Engineer: A methionine sits among leucines, an isoleucine and a phenylalanine on the helical face of this target, a bacterial transcription factor of the ArsR/SmtB metalloregulator family. The binder is a 63-residue minibinder with two helices.

The target sequence is: MKLLIEQLLDMLKALSDKTRFRIFWILQKADAELCVCEIIDALDENQYNVSRHLKILKFSGLVKERKQGKFVYYSISRAGTKVYQALLDMVSSISDKQLPYDAYRLKQRLARRVNGRCVIGMH

The starting binder is: DPDIRKIAYGERAAQALIRLFQNELAATPHREERERREIREIIRLLKEFKEWLRQQRIELEAQ

Modelled complex:
């Protein structure tokens, strides 16, 4: 309906940026929440740019934010509509071979977690 | 190659959404100018995504 159309348009516009697509892709690849520092390291991007793009993704409804202490975590919203699932199918169809550095860096960054948690001050 | 098949499913998902919104546009009265413009933009963006997926599939097929 009208609200679905506007929200889907916002989501598609948010994914039409290379950096925001890469953020969303690693979040769906991880199938878990990631903290901002992990996203920065996986993409090898600067903090200001990543934080700005995460706000856009959040306002579009594609990702949700969870604050815990000094960490801010992001994950895919997992809206339960057929249209949203089709959007996820499109993004997830991109393989590691198409984004090999992002996939590699995500794997390396997650391997540095202690007790399944993000590590402060990783460089 | 499972990666090629996965991209092909993504292309089909994009096409299904394109058809859904083409039908929605056809059902939306012409006086709803803002809604029609928004639906057209959705269709345009979905076609761009589908084309990008197609290019990725072709690149993988060439390897």
């Amino acid at each position: 309906m009208k609200l679905l159309i506007e929200q889907l348009l916002d989501m598609l516009k948010a994914l039409s940026d290379k950096t925001r697509f890469r953020i969303f892709w690693i979040l769906q690849k991880a199938d878990a929440e990631l903290c901002v520092c992990e996203i920065i390291d996986a993409l090898d991007e600067n903090q200001y740019n990543v934080s700005r793009h995460l706000k856009i993704l959040k306002f579009s409804g594609l990702v949700k934010e969870r604050k815990q202490g000094k960490f801010v975590y992001y994950s895919i919203s997992r809206a339960g509509t057929k249209v949203y699932q089709a959007l996820l199918d499109m993004v997830s169809s991109i393989s590691d071979k198409q984004l090999p550095y992002d996939a590699y860096r995500l794997k390396q960054r997650l391997a540095r977690r202690v007790n399944g948690r993000c590590v402060i001050g990783m460089h | 190659d499972p990666d090629i098949r996965k991209i092909a499913y993504g292309e089909r998902a994009a096409q299904a959404l394109i058809r859904l919104f083409q039908n929605e546009l056809a059902a939306t009265p012409h006086r709803e100018e803002r809604e029609r413009r928004e639906i057209r933009e959705i269709i345009r963006l979905l076609k761009e995504f589908k084309e990008w997926l197609r290019q990725q599939r072709i690149e993988l097929e060439a390897q």

How do they fit together?

Analyst: The structures and binding outcomes here all come from prediction, not measurement. That methionine is the target's Met90. The binder's first helix runs along the target from Val83 to Lys97, while its second crosses the target's Ile5, Leu9, Leu12, Phe21 and Ile94.

Engineer: The first candidate makes A8Q, E38I, F49M and W52F in the binder. Ala8 has no lasting contact. Glu38 lies against the target's Leu9, near its like-charged Glu6. Phe49 and Trp52 both meet the target's Phe21, and Trp52 also reaches its Ile94. What happens?

Analyst: It is predicted to bind better and becomes the current lead. Ile38 covers the target's Ile5, Glu6 and Leu9, Met49 shifts to its Leu15 and Met90, Phe52 keeps the tryptophan's partners, and Gln8 stays uninvolved. Replacing a repelling charge with a hydrophobic side chain plausibly helps, but no mutation can be credited alone.

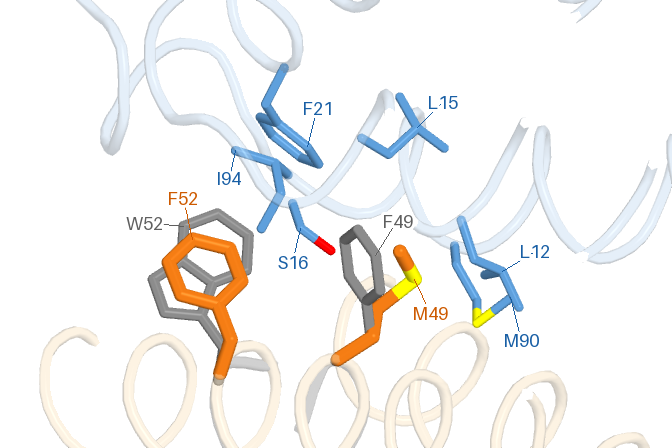
F49M and W52F near the target's Leu15, Phe21, Met90 and Ile94, with old side chains gray, new ones orange and target residues blue. Throughout, dashed lines are the polar contacts of just the one model drawn; the discussion ignores those that don't recur across predictions.

Engineer: Next come A14G, R34V, E35Q and L53F. On the target, Ala14 touches Met90, Arg34 forms a salt bridge with Glu6, Glu35 meets Lys2 and Ile5, and Leu53 rests on Met90 and Ile94.

Analyst: The calculation strongly disfavors this set and finds no reliable placement for the binder. Glycine may loosen the first helix, valine cannot form the salt bridge, and phenylalanine may crowd the interface.

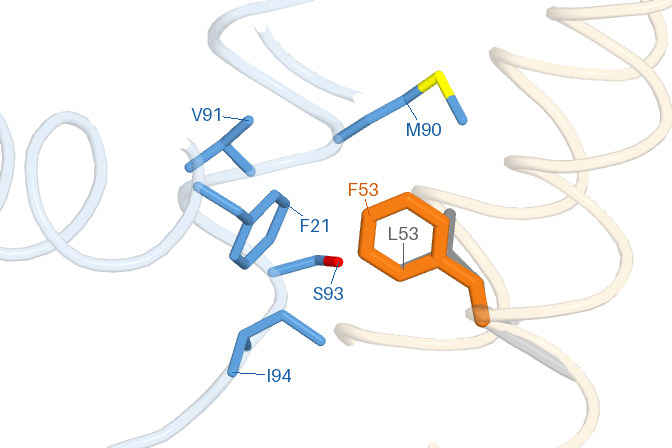
L53F beside the target's Phe21, Met90 and Ile94.

Engineer: What about A14F alone, replacing the alanine against the target's Met90?

Analyst: That is predicted to bind worse. The ring reaches the target's Leu87 as well as Met90, but the binder's Asp3 loses the target's Ser95 and its salt bridge to Lys97. The extra bulk probably nudges the first helix out of position.

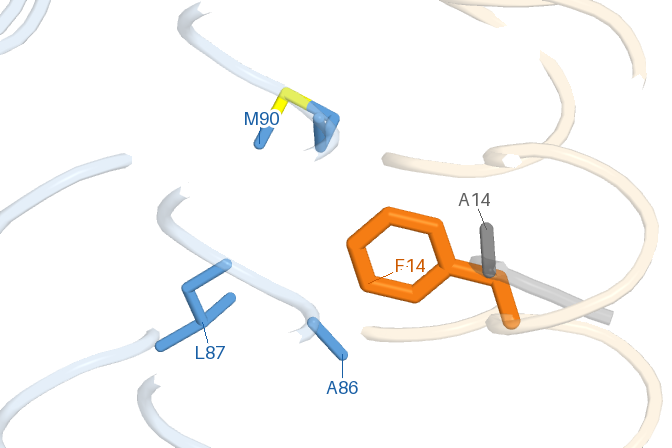
A14F with the target's Ala86, Leu87 and Met90.

Engineer: And D3N? Asp3 sits against the target's Ser95 and pairs with its Lys97.

Analyst: This candidate is less likely to bind, by the model. Asn3 keeps only Ser95, and elsewhere the binder's Arg34 comes near the target's Lys2, also positive. The lost charge pair may contribute in this background.

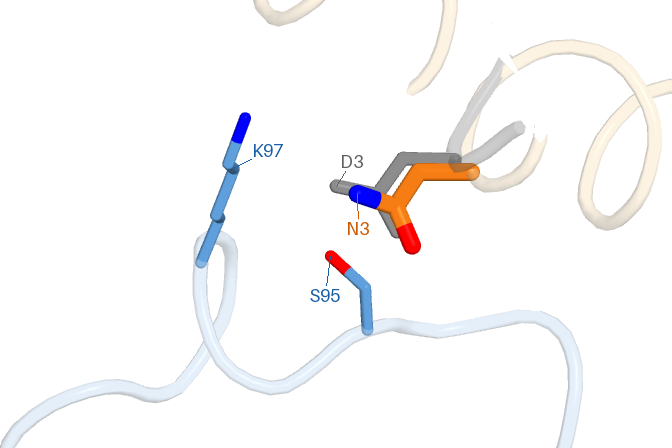
D3N next to the target's Ser95 and Lys97.

Engineer: Take E35P, L46F, M49L and Q56E. On the target, Glu35 meets Lys2 and Ile5, Leu46 meets Leu12, and Met49 meets Leu15 and Met90. Gln56 touches the target's Ile94 and hydrogen-bonds to its Gln98.

Analyst: Predicted binding is far worse, with no dependable model of the complex. Proline can disrupt a helix, and glutamate lacks glutamine's hydrogen-bond donor, though the two hydrophobic swaps could also be responsible.

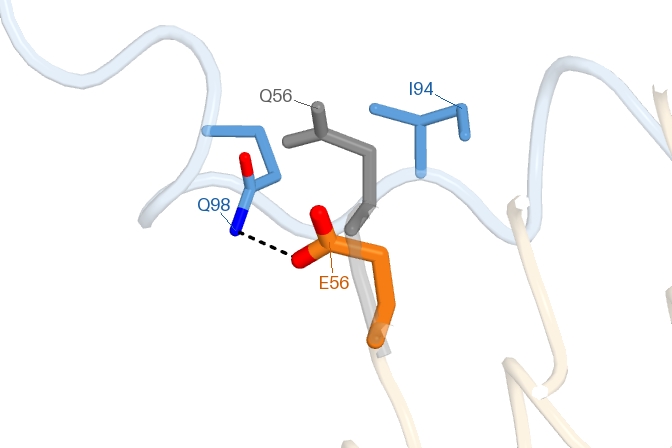
Q56E near the target's Ile94 and Gln98.

Engineer: How do I7V, E32M, L45M and L60F fare? Ile7 grazes the target's Ser93 and Gln98, and Glu32, in the binder's loop, pairs with the target's Lys2. Leu45 lies on the target's Leu12, and Leu60 on its Gln98.

Analyst: Together they are predicted to be very damaging, and the binder's position becomes uncertain. Losing the loop's charge pair or reshaping the leucine contacts might explain it.

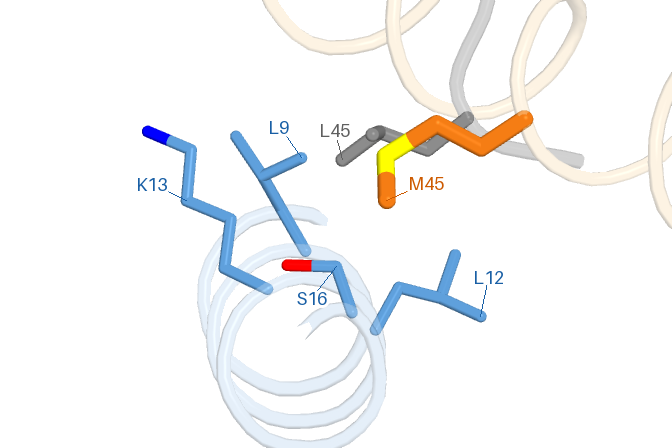
L45M among the target's Leu9, Leu12, Lys13 and Ser16.

Engineer: Now D3Y, Y9M, I42L and L60W. Asp3 holds the target's Ser95 and Lys97, Tyr9 brushes its Asp89, and Leu60 meets its Gln98. Ile42 nestles among the target's Ile5, Leu8, Leu9 and Leu12.

Analyst: The model makes this one much less likely to bind and cannot dock it convincingly. Large rings may not suit the polar edge, and leucine branches differently from the closely surrounded isoleucine. These possibilities cannot be separated.

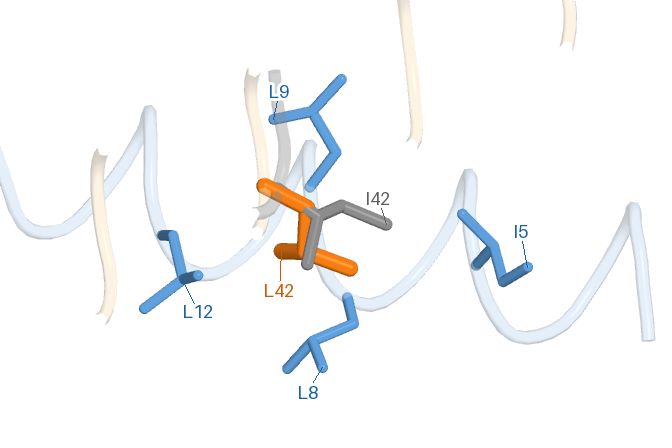
I42L surrounded by the target's Ile5, Leu8, Leu9 and Leu12.

Engineer: M49F restores the starting residue where methionine now touches the target's Leu15 and Met90. What does that do?

Analyst: It is strongly favored by the calculation, and this becomes the current lead. Phe49 contacts the target's Phe21, Leu87, Met90 and Val91, and the binder's Leu46 regains Met90. A rigid ring seems to fill this hydrophobic pocket better than a flexible chain. It also suggests that the first candidate advanced despite F49M.

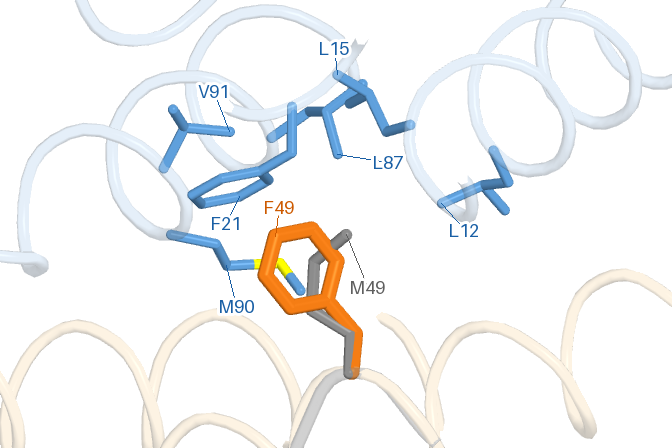
M49F among the target's Phe21, Leu87, Met90 and Val91.

Engineer: Then D3F, at the aspartate that touches the target's Ser95 and pairs with its Lys97?

Analyst: The prediction is for much worse binding, with no trustworthy arrangement of the chains. A bulky, nonpolar ring probably fits poorly beside these polar residues, and it cannot balance the lysine's charge.

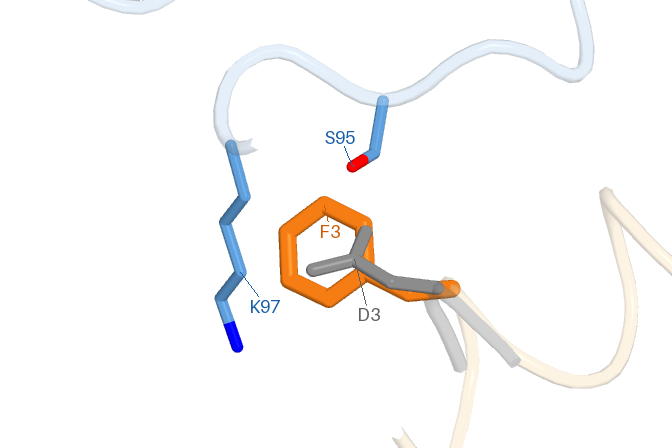
D3F beside the target's Ser95 and Lys97.

Engineer: What about A13K? The binder's Ala13 only skims the target's Ala86, Asp89 and Met90.

Analyst: This candidate is predicted to bind far better and takes over as the current lead. The new lysine lies against the target's Asp89 and forms a salt bridge with it, although the binder's Leu46 loses the target's Met90. The likely gain is a long, positive side chain reaching an acid that alanine could not pair with.

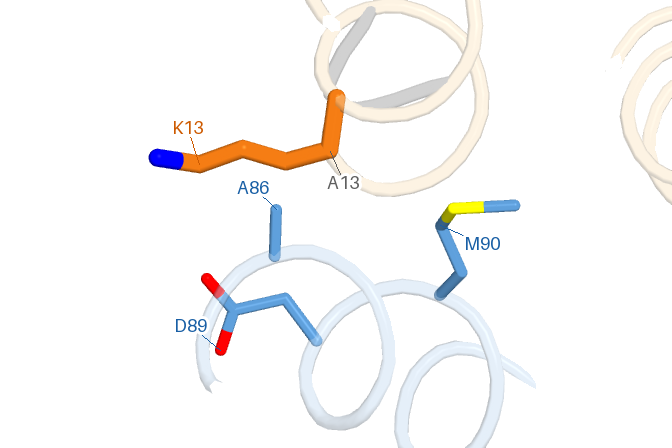
A13K with the target's Ala86, Asp89 and Met90.

Engineer: Next is I7L, where the isoleucine lightly contacts the target's Ser93, Ile94 and Gln98.

Analyst: It is predicted to be tolerated, with no real change, so it is not carried forward. Leu7 settles more firmly against Ser93 and Ile94, but closer contact at this spot apparently adds little.

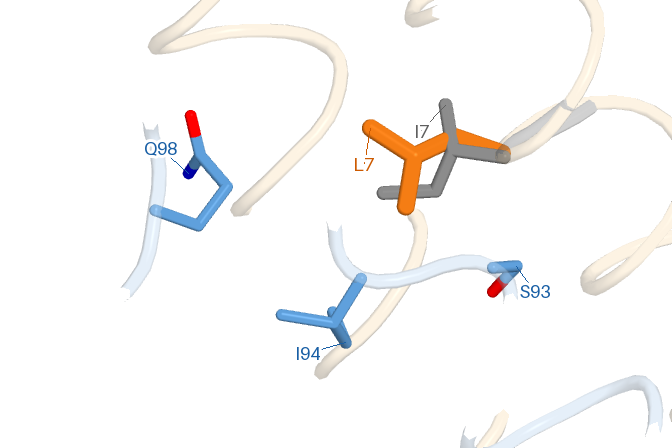
I7L near the target's Ser93, Ile94 and Gln98.

Engineer: Consider R34H, E35V, E41N and L60I. Arg34 pairs with the target's Glu6, while Glu35, Glu41 and Leu60 touch its Ile5, Leu9 and Lys97, respectively.

Analyst: The combination is heavily disfavored by the calculation, which leaves the binding mode unresolved. Histidine is a short, mostly neutral substitute for arginine, and the other replacements all suit helices less well. Either effect could matter.

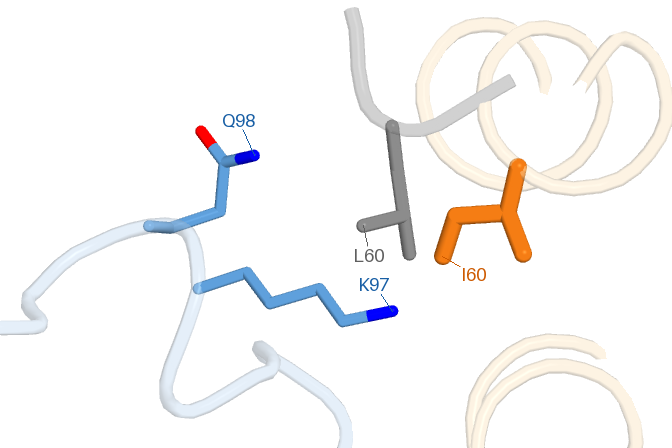
L60I next to the target's Lys97 and Gln98.

Engineer: And E41I by itself, at the glutamate lying against the target's Leu9?

Analyst: By the model, it is less likely to bind. Ile41 still touches Leu9 and gains nothing else, so the contacts don't explain the decline. Glutamate may simply suit the helix and the nearby solvent better.

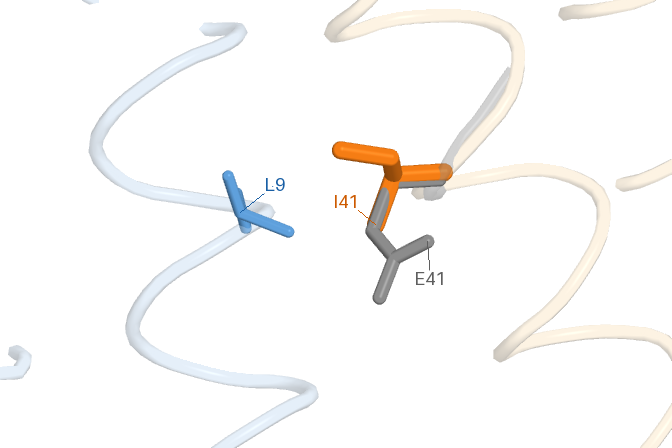
E41I against the target's Leu9.

Engineer: Here are R31A, E33N, F52W and E59A. Only Phe52 has steady contacts, with the target's Phe21 and Ile94.

Analyst: Predicted binding is about the same, and the current lead stays. Trp52 keeps both partners and the other mutated positions stay clear, though the binder's Gln56 loses a hydrogen bond to the target's Gln98. Either ring seems acceptable at 52, unless opposing effects cancel.

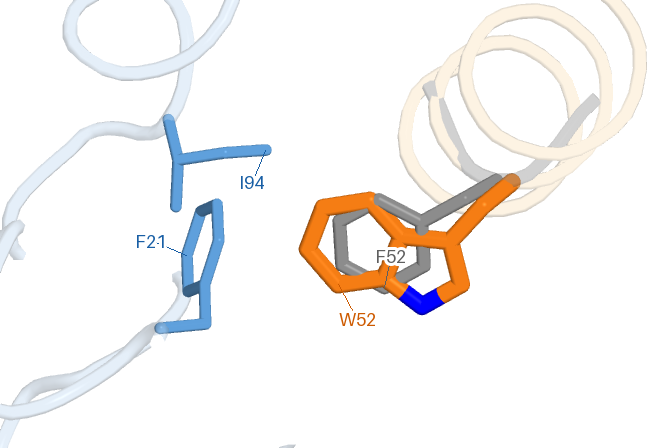
F52W beside the target's Phe21 and Ile94.

Engineer: What of K6E, R34H, I42L and F49Y? Lys6 touches the target's Ser93 and hydrogen-bonds to its Ser92 backbone, and Arg34 pairs with its Glu6. Ile42 sits among the target's Ile5, Leu8, Leu9 and Leu12, and Phe49 among its Phe21, Leu87, Met90 and Val91.

Analyst: They are predicted to be severely damaging, and no credible complex emerges. Tyrosine would put a hydroxyl into a hydrophobic pocket, which is often costly, but the charge changes and I42L are also suspects.

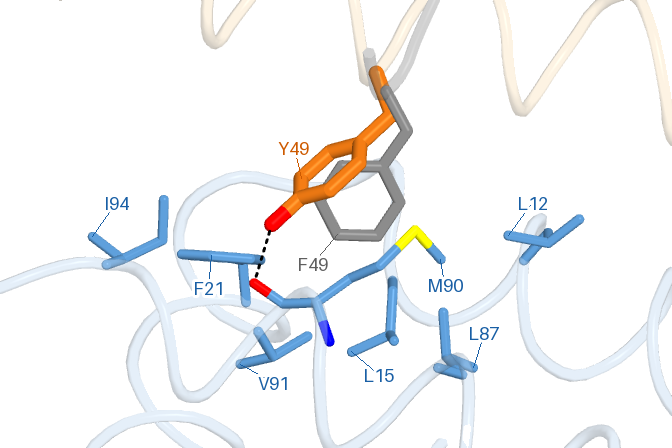
F49Y among the target's Phe21, Leu87, Met90 and Val91.

Engineer: Now K6N alone, at that lysine bonded to the target's Ser92 backbone and touching its Ser93.

Analyst: The calculation is essentially indifferent, so the current lead keeps lysine. Asn6 loses the hydrogen bond and only grazes Ser93. That bond appears dispensable, perhaps because water can replace it.

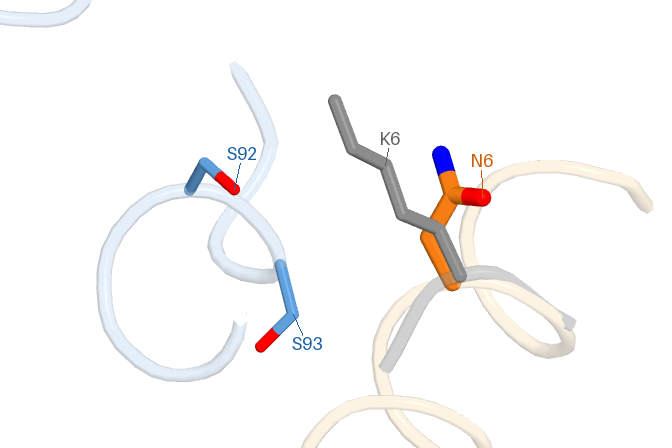
K6N near the target's Ser92 and Ser93.

Engineer: D3N comes up again, now with Phe49 and Lys13 in the binder. Asp3 still contacts the target's Ser95 and pairs with its Lys97.

Analyst: This time it is predicted to be tolerated, with no gain, and is not kept. Asn3 again retains only Ser95, and the binder's Phe52 loses the target's Phe21. The salt bridge seems to matter in some backgrounds only, possibly less once other contacts anchor the binder.

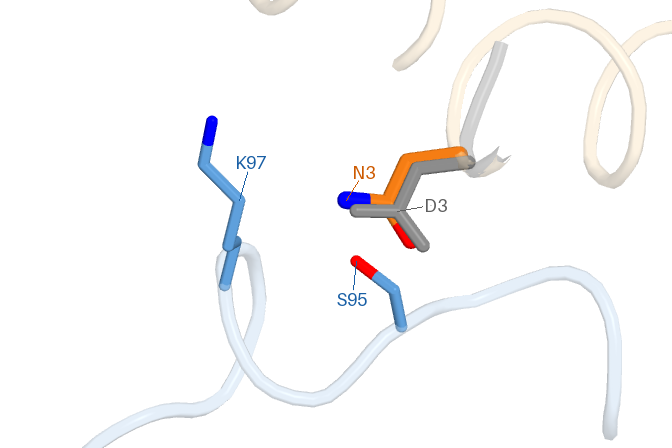
D3N with the target's Ser95 and Lys97.

Engineer: What about D3E, R34F, E35D and L60H? Asp3 and Leu60 both meet the target's Lys97, Arg34 pairs with its Glu6, and Glu35 touches its Ile5.

Analyst: This candidate is predicted to bind much worse, and the model cannot place it with confidence. The acid swaps preserve charge but alter reach, while phenylalanine cannot form the salt bridge to the target's Glu6. Which matters most is unclear.

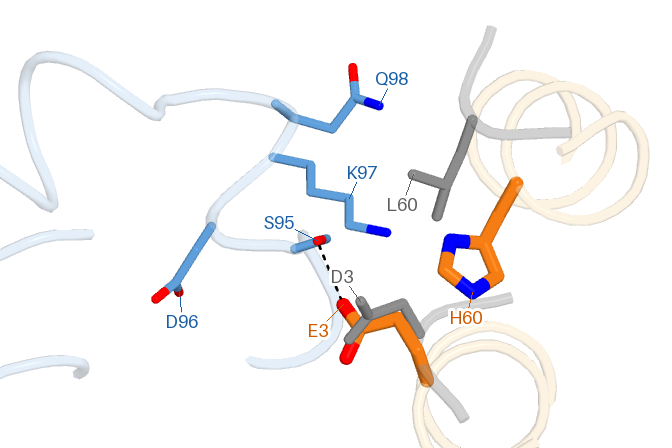
D3E and L60H near the target's Ser95, Asp96, Lys97 and Gln98.

Engineer: Which design is best overall?

Analyst: The one carrying A8Q, A13K, E38I and W52F, with Phe49 restored. It is predicted to bind far better than the start, and its modelled interface is confident.

Its sequence is: DPDIRKIQYGERKAQALIRLFQNELAATPHREERERRIIREIIRLLKEFKEFLRQQRIELEAQ

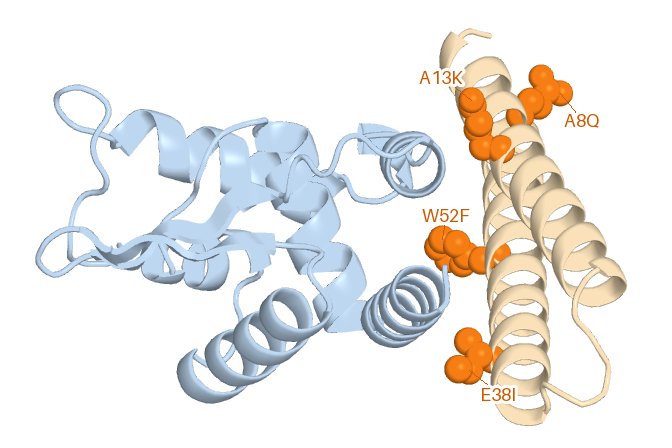
The final complex, with the target pale blue, the binder pale orange and side chains that differ from the start as orange spheres.

Engineer: So what does this target want from a binder?

Analyst: The predictions favor a hydrophobic core with matching charges around it. The clearest preferences are phenylalanine at binder position 49, in the pocket by the target's Phe21 and Met90, and lysine at 13, facing the target's Asp89. The favored design also sets Ile38, Ile42, Leu45 and Leu46 along the target's Ile5 to Leu12 stretch, and a ring at 52 and Leu53 against its Ile94, though those positions are never tested singly.

Around that core, the predictions favor small alanine at binder position 14, glutamate at 41 and a compact polar residue at 3, with aspartate the safer choice. Positions 6 and 7 allow some latitude. Arg34, paired with the target's Glu6, looks worth keeping, although it only ever changes alongside other mutations. The calculation disfavors phenylalanine at 3 or 14, isoleucine at 41 and methionine at 49, and every candidate that changes several interface residues of an improved lead at once falls sharply.